An arginine near the C terminus of the target, a bacterial UspA domain-containing protein, stands out in a largely hydrophobic binding site. It lies just past the strand with which a 74-residue minibinder pairs, and it touches both the binder's helix and its first strand. All structures and outcomes here reflect a model's prediction of the interface, and none was measured in a laboratory.

Target sequence: MYQKILVPLDGSKLAECALSHVKNLVKEGAVEEVTLLNVVTVSILGHSELHPGPIDINTLRENLLMESRKYLAEVESQFASEGIHVKTESLEANRPADAISDYAQKNGVELIVIATHGYAGLKKLMFGSVALRVLHDSHVPVLLIRPESCR

Starting binder: GLTPADIALRFAERFPGWNFLIEPNPDDPYLHRITVLKLVRDENGELVFRTRTYRVVFDPDDDDEVTVELLAEN

Computed backbone of the complex, before any changes:
Amino acid sequence: MYQKILVPLDGSKLAECALSHVKNLVKEGAVEEVTLLNVVTVSILGHSELHPGPIDINTLRENLLMESRKYLAEVESQFASEGIHVKTESLEANRPADAISDYAQKNGVELIVIATHGYAGLKKLMFGSVALRVLHDSHVPVLLIRPESCR
Amino acid sequence: GLTPADIALRFAERFPGWNFLIEPNPDDPYLHRITVLKLVRDENGELVFRTRTYRVVFDPDDDDEVTVELLAEN
């Protein structure tokens, strides 16, 4: 039984694959507290094409964090509709894997749950760079969810 | 050299569709426990995990060497 688990999310359907497994863990009494974490990375390279005018980094950061909180609130609502209470956390960081690992250590997280990548035609599992770094640096157990298991 | 992620990839090829729990040892950075697991229904219709648990030992002197030993299954 884990008291506190961390579920990093990036808005992709792949990352959200882990959510069904997390719900099952809670329903079976294997977990008491779930924190959904989204790490926001502020980059002007991708945003310069959206507005030709000056870029205000503080406004961009605030907007990205607001979008992160709205995203996590939507996921939180899905859990609540099934009677499951979760915590949410939006963080700004340049290196998402470091932020995930630091958060887990500072907050007494006992398990990190991350979905992995799979290429059906290549028959090989590929980890995203965040999952690879978390596995390398993690001092806590990591549960890796295969996309195939989310059918 | 070989990392816990590399070993998980080898397990992914052996256990298609199974998930992985990777547990570091807090006292020995070269010792890990890897459990492959799959959620199934038992004869009573209750959801249970089918598991196989392995000890994985990385050689501190040869980063291409790893020992894998089955510890338990259910």
């Amino acid at each position: 039984m884990y008291q506190k688990i961390l579920v990093p999310l990036d808005g992709s359907k792949l990352a959200e694959c882990a959510l069904s497994h997390v719900k099952n863990l809670v329903k079976e009494g294997a977990v008491e507290e779930v924190t959904l974490l989204n790490v926001v990375t502020v980059s002007i390279l991708g945003h310069s094409e959206l507005h030709p005018g000056p870029i205000d980094i503080n406004t961009l950061r605030e907007n990205l964090l607001m979008e992160s909180r709205k995203y996590l609130a939507e996921v939180e609502s899905q859990f609540a509709s099934e009677g499951i209470h979760v915590k949410t956390e939006s963080l700004e960081a340049n290196r998402p894997a470091d932020a995930i690992s630091d958060y887990a250590q500072k907050n007494g997280v006992e398990l990190i749950v991350i979905a992995t990548h799979g290429y059906a035609g290549l028959k090989k599992l590929m980890f995203g760079s965040v999952a690879l770094r978390v596995l390398h640096d993690s001092h806590v157990p990591v549960l890796l969810i295969r996309p195939e298991s989310c059918r | 050299g070989l990392t816990p992620a590399d070993i998980a990839l080898r397990f992914a090829e052996r256990f298609p569709g199974w998930n992985f729990l990777i547990e570091p040892n807090p006292d020995d950075p070269y010792l890990h426990r890897i459990t492959v697991l799959k959620l199934v229904r038992d004869e009573n219709g209750e959801l249970v995990f089918r598991t196989r648990t392995y000890r994985v030992v990385f050689d501190p002197d040869d980063d291409d060497e790893v020992t894998v030993e089955l510890l338990a299954e259910n």

In the starting design, binder F20 and I22 make backbone hydrogen bonds with target L144 and V142, while the helix rests against target L125 and F127 and reaches the arginine, R146. Each variant is built on and compared with the template, the best design so far. Edits carry forward only when a variant replaces the template.

## Variant 1: positions 13 and 37

The edits are E to N at position 13, in the helix, and L to F at position 37, in the second strand. E13 grazes target K124, and L37 rests on target L143. Predicted affinity falls. No reliable pose emerges, so contacts cannot show which edit is responsible.

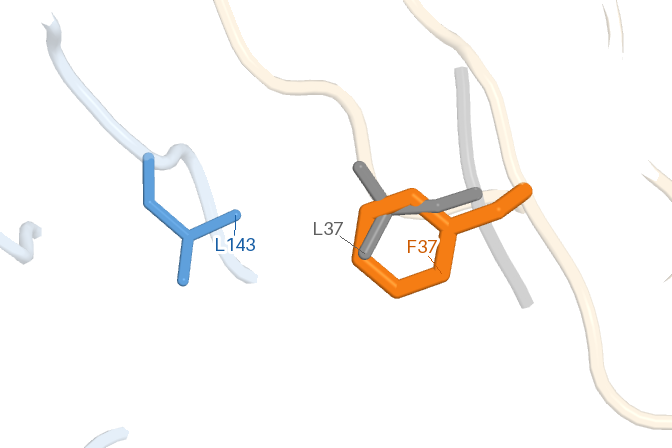
L to F at position 37 beside target L143, with the old side chain gray, the new one orange and the target residue blue. Dashes in these pictures mark polar contacts in a single prediction; the discussion ignores those that don't recur across predictions.

## Variant 2: position 5

A to F at position 5 enlarges a helix residue that touches target F127. The edit is predicted to be harmless but brings no gain. The ring keeps that contact and reaches target L132 and L135, while binder L9 loses target F127, which may offset the added packing.

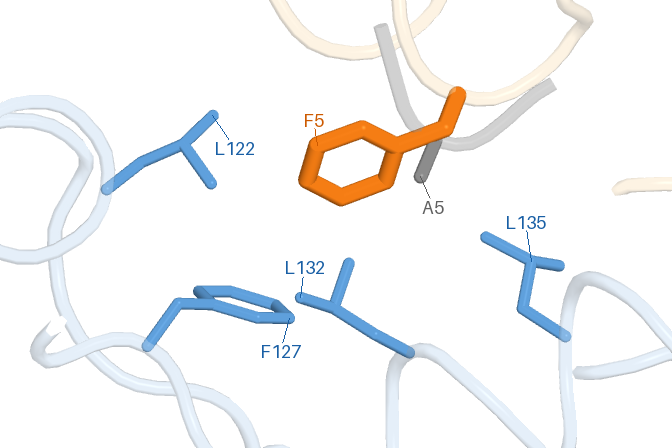
A to F at position 5, with target F127, L132 and L135.

## Variant 3: positions 20 and 23

The first strand receives F to D at position 20 and E to L at position 23. F20 packs against target L144 and R146, and E23 against target P141. The calculation strongly disfavors the pair and cannot place the binder with confidence. A charge beside target L144 may be costly to bury, although neither edit is isolated.

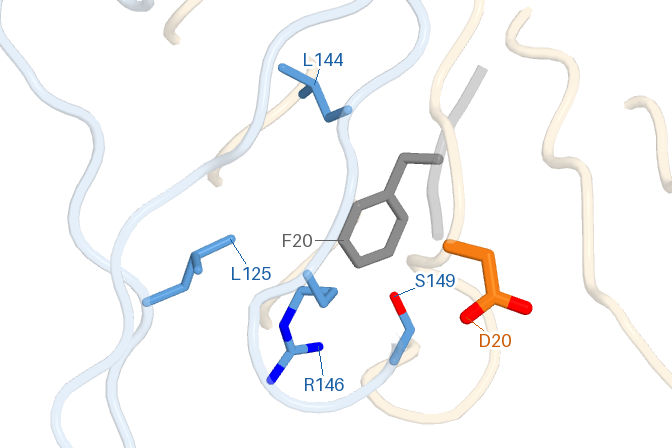
F to D at position 20, laid onto the earlier design's pose, with target L125, L144 and R146.

## Variant 4: position 9

L to M at position 9 alters a helix residue lying against target L125 and F127. Predicted affinity is essentially unchanged. Methionine retains only the F127 contact, suggesting that this position tolerates some variation in hydrophobic shape.

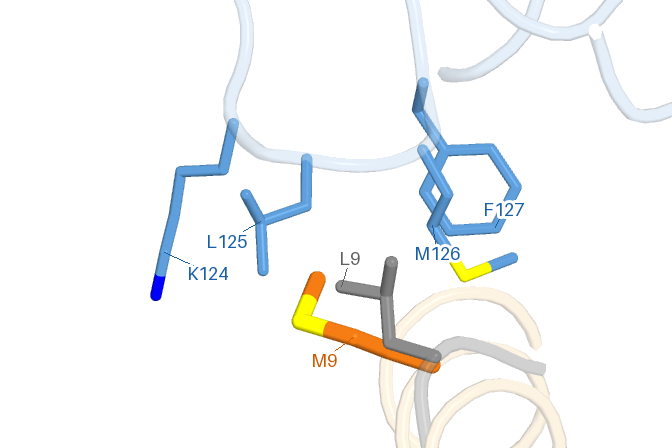
L to M at position 9, with target L125, M126 and F127.

## Variant 5: positions 17 and 21

G to Q at position 17 accompanies L to Y at position 21. G17, in a loop, skims target R146, E148 and S149, while L21, in the first strand, sits on target L143. Together the edits are expected to reduce affinity greatly, and the pose becomes uncertain. Lost glycine flexibility or crowding by tyrosine could be responsible.

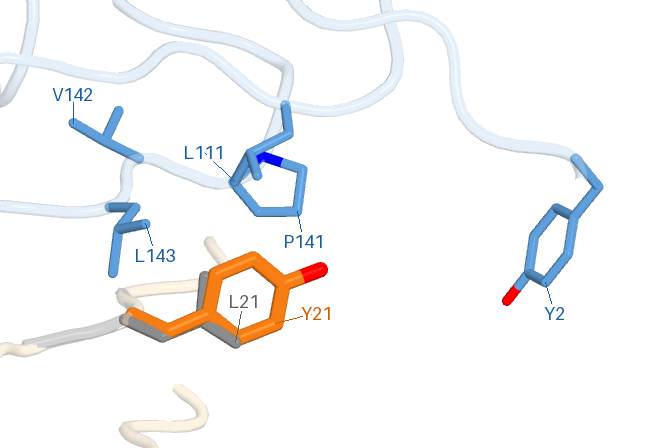
L to Y at position 21, with target Y2, L111 and L143.

## Variant 6: positions 12 and 19

This variant combines A to I at position 12 with N to V at position 19. In the helix, A12 touches target L125 and hydrogen-bonds through its backbone to R146. In the first strand, N19 contacts target I145 and hydrogen-bonds to target S149 and the R146 backbone. Predicted affinity falls sharply, with no dependable pose. Valine cannot make asparagine's side-chain hydrogen bonds, a plausible cause that this pair alone cannot establish.

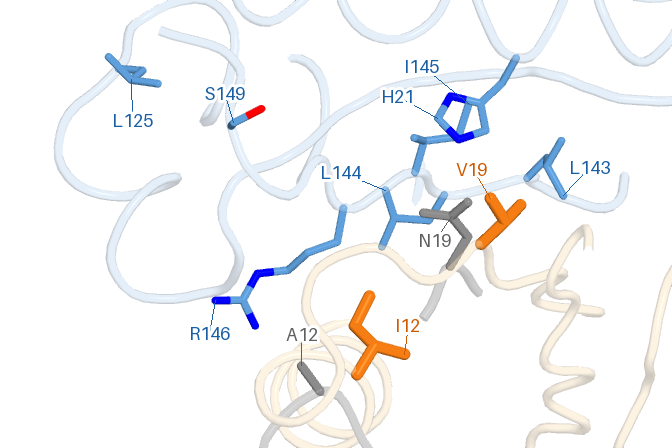
N to V at position 19 and A to I at position 12, with target L125, I145, R146 and S149.

## Variant 7: positions 12 and 23

The edits are A to F at position 12, next to target L125 and R146, and E to R at position 23, which rests on target P141. The combination is predicted to be harmful. Without a trustworthy pose, the effect of added bulk in the helix cannot be separated from that of charge reversal in the strand.

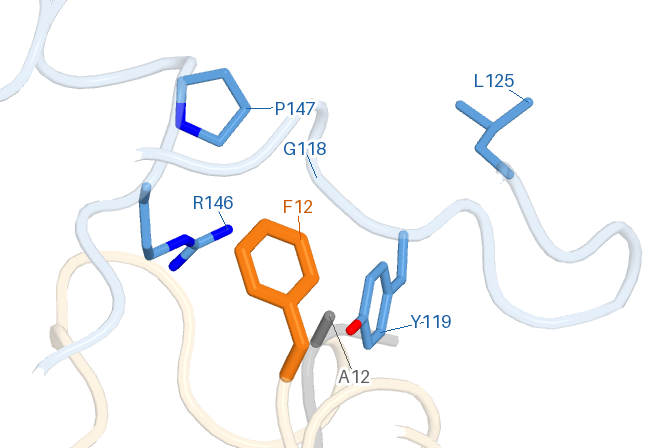
A to F at position 12, with target Y119, L125 and R146.

## Variant 8: position 19

N to G at position 19 removes the side chain that bonds to target S149 and the R146 backbone. The edit is heavily disfavored by the calculation, which settles on no clear binding mode. Loss of those hydrogen bonds is a likely reason, and glycine may also loosen the strand.

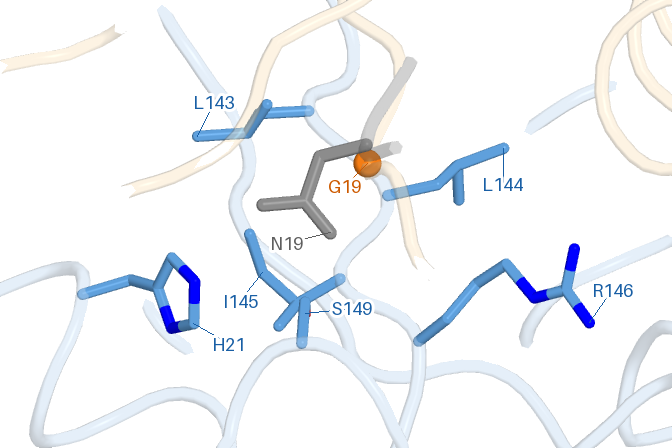
N to G at position 19, with target I145, R146 and S149.

## Variant 9: positions 20 and 37

F to Y at position 20 adds a hydroxyl to the ring lying on target L144 and R146, and L to V at position 37 shortens a side chain touching target L143. Predicted affinity falls, and the binder's placement is unresolved. The hydroxyl may be hard to accommodate, or valine may pack less well.

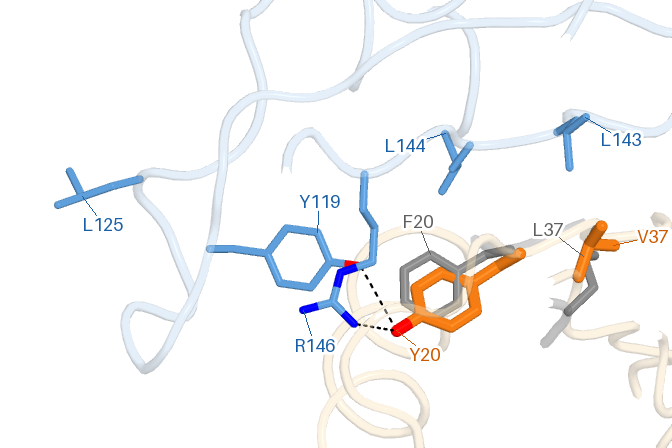
F to Y at position 20 and L to V at position 37, with target L143, L144 and R146.

## Variant 10: positions 16 and 24

Two prolines change, through P to L at position 16 and P to H at position 24. P16, in a loop, brushes target R146, while P24, in the first strand, meets target H139 and V140. The calculation disfavors this variant and offers no reliable pose. Proline restricts the backbone, so either edit might relax a shape that suits the target.

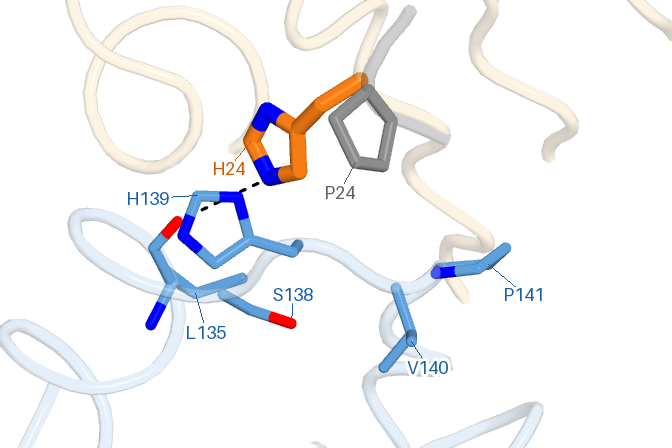
P to H at position 24, with target H139, V140 and P141.

## Variant 11: position 21

L to Y at position 21 now appears alone, replacing the leucine on target L143. It is predicted to be very harmful, leaving no well-defined complex. This edit is therefore enough to account for variant 5. A large ring with a polar tip probably fits poorly against this hydrophobic part of the target strand.

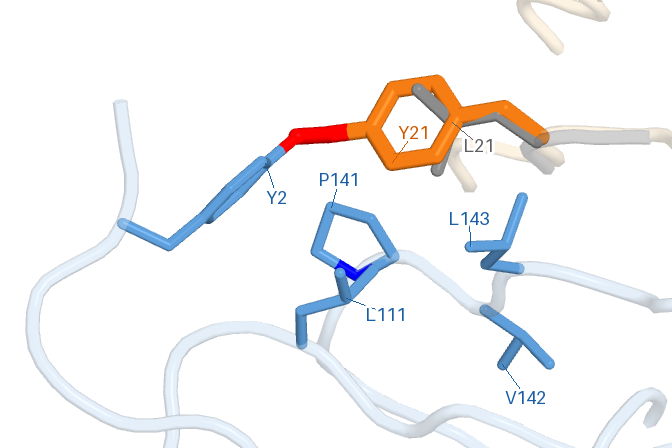
L to Y at position 21, with target Y2, P141 and L143.

## Variant 12: position 19

N to V at position 19, by itself, replaces the asparagine that contacts target I145, R146 and S149. Predicted affinity falls steeply, and no credible pose remains. Valine generally suits strands, so its shared outcome with glycine points to the missing amide hydrogen bonds as the main cost.

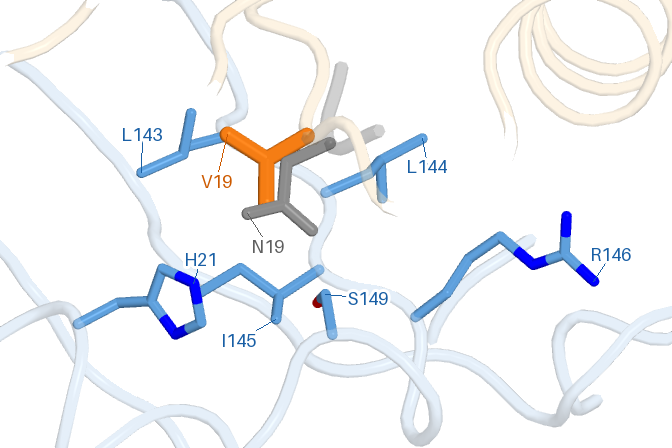
N to V at position 19, with target I145, R146 and S149.

## Variant 13: positions 21 and 32

L to I at position 21 is paired with H to F at position 32. L21 touches target L143, whereas H32, in the second strand, has no persistent target contact. The calculation rates the variant about level with the template. I21 keeps target L143 and adds Y2, and F32 stays off the interface. Binder F49 gains target E28, while binder L9 loses target L125. Isoleucine appears to preserve the aliphatic fit.

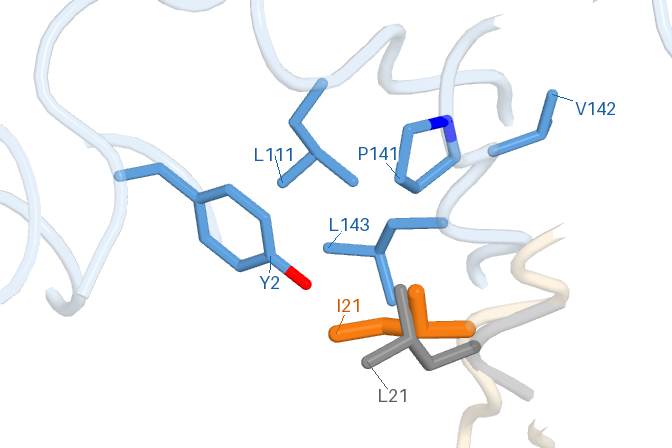
L to I at position 21, with target Y2, L111 and L143.

## Variant 14: positions 22 and 24

The first strand takes I to W at position 22 and P to Q at position 24. I22 nestles against target L135 and L144 and pairs with the V142 backbone, and P24 contacts target H139 and V140. These edits are expected to reduce affinity. The pose is uncertain, so crowding by tryptophan and loss of proline's rigidity both remain possible explanations.

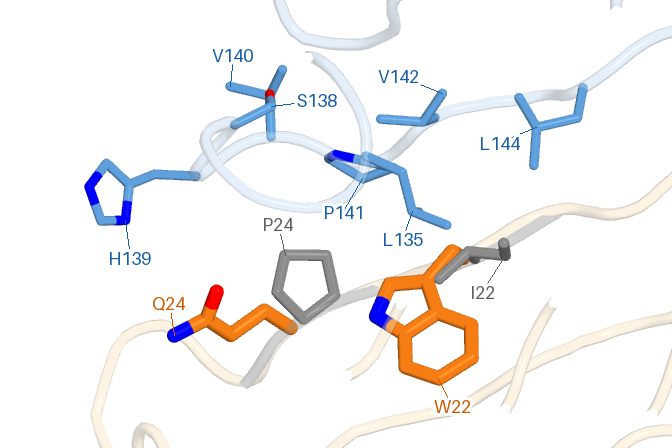
I to W at position 22 and P to Q at position 24, with target L135, H139, V140 and L144.

## Variant 15: position 12

A to I at position 12, alone, enlarges the helix residue beside target L125 and R146. Predicted affinity holds about steady. I12 packs against target R146 but lacks alanine's hydrogen bond and L125 contact. Binder A5 shifts from target F127 to L135, and binder F20 loses its packing against target L144. Gains and losses may cancel, which implicates the position 19 edit in variant 6.

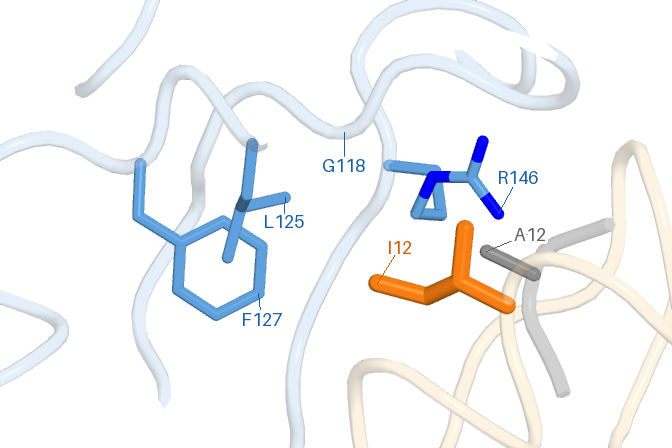
A to I at position 12, with target L125, F127 and R146.

## Variant 16: positions 20 and 21

F to A at position 20 removes the ring that lies on target L144 and R146, and L to I at position 21 reshapes the side chain on target L143. Predicted affinity rises, and this variant becomes the template.

A20 keeps the backbone hydrogen bond to target L144, and I21 still touches L143. Binder T3 and A5 gain target H136, and A5 trades target F127 for L135. Binder L9 loses target L125, and binder L37 loses target L143. Removing the ring may let the helix settle differently. The neutral result of variant 13 hints that position 20 matters more, but neither edit is tested alone.

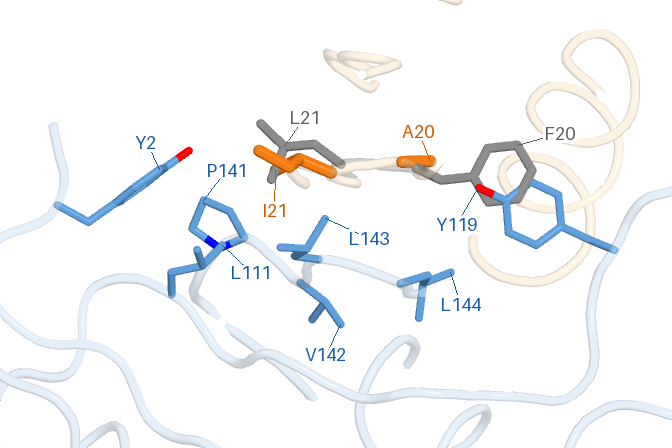
F to A at position 20 and L to I at position 21, with target V142, L143 and L144.

## Variant 17: positions 22 and 47

I to H at position 22 comes with L to R at position 47. I22 lies against target L135 and L144, while L47, in the third strand, has only slight contact with target N24 and E28. The pair is strongly disfavored by the calculation and yields no dependable pose. A polar ring between two target leucines is a plausible cause, though the arginine may contribute.

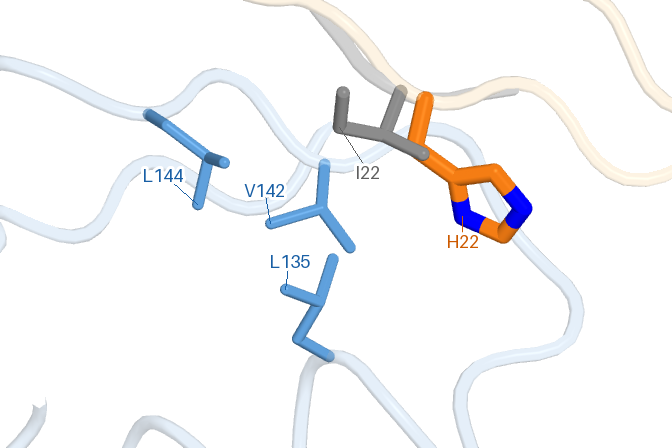
I to H at position 22, with target L135, V142 and L144.

## Variant 18: positions 39 and 49

The edits are L to S at position 39, in the second strand, and F to Y at position 49, in the third. L39 contacts target N24, and F49 contacts target L25 and E28. The pair is expected to enhance affinity, and both edits enter the template.

S39 has no lasting target contact, and Y49 only grazes target H21, N24 and E28. Binder L9 loses target F127, and binder I22 loses target L144. These contacts do not explain the gain, although more polar side chains may suit this edge of the site.

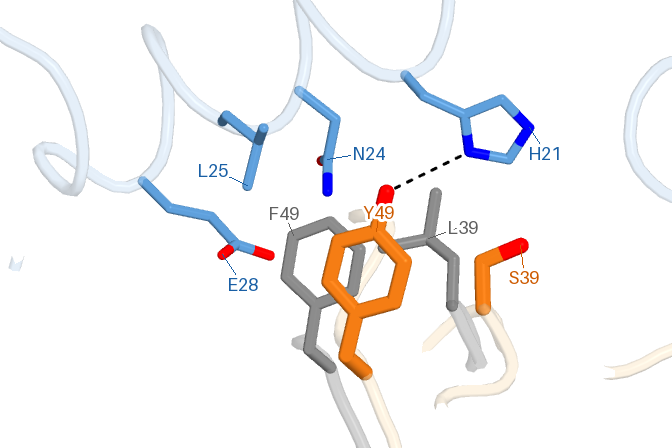
F to Y at position 49 and L to S at position 39, with target H21, N24, L25 and E28.

## Variant 19: position 12

A to F at position 12 replaces a helix alanine whose only contact in this template is a backbone hydrogen bond to target R146. Predicted affinity rises greatly, and the variant becomes the template.

F12 gives up that bond and packs against target M126, F127, L144 and R146. Binder A5 returns to target F127 from L135 and H136, binder I22 regains target L144, and binder L9 loses target Y119. The ring probably fills a hydrophobic hollow, perhaps using space vacated by binder F20, which also touched target L144 and R146. Variant 7 contains the same edit but retains F20 and has arginine at position 23, and either difference could explain its opposite outcome.

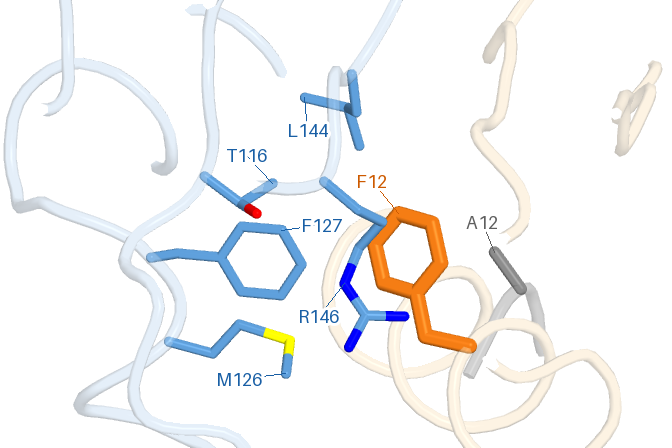
A to F at position 12, with the old binder laid onto the new pose, beside target M126, F127, L144 and R146.

## Final design and site preferences

Variant 19 is the best design overall, with a confidently modelled interface and predicted affinity far above that of the start. It carries A to F at position 12, F to A at position 20, L to I at position 21, L to S at position 39 and F to Y at position 49.

Final binder: GLTPADIALRFFERFPGWNAIIEPNPDDPYLHRITVLKSVRDENGELVYRTRTYRVVFDPDDDDEVTVELLAEN

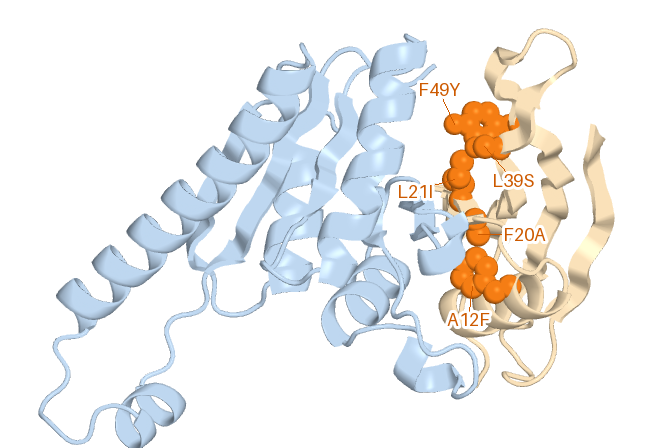
The whole final complex, with the target pale blue, the binder pale orange and side chains that differ from the start as orange spheres.

The predictions favor a binder whose positions 19 to 24 run along the target strand, with backbone hydrogen bonds from positions 20 and 22 to target L144 and V142. They favor asparagine at position 19 for its bonds to target R146 and S149, and leucine or isoleucine at position 21 against target L143. Isoleucine at position 22 and proline at position 24 also seem worth keeping, though that evidence comes from paired edits.

In the helix, the preferred arrangement is phenylalanine at position 12, reaching target M126, F127, L144 and R146, with a small alanine nearby at strand position 20. Positions 5 and 9 tolerate the hydrophobic alternatives tried, and serine at position 39 with tyrosine at position 49 is favored at the rim. The clearest things to avoid are loss of the amide at position 19 and tyrosine at position 21. With less certainty, the predictions also argue against a charge at position 20 and a polar or oversized ring at position 22.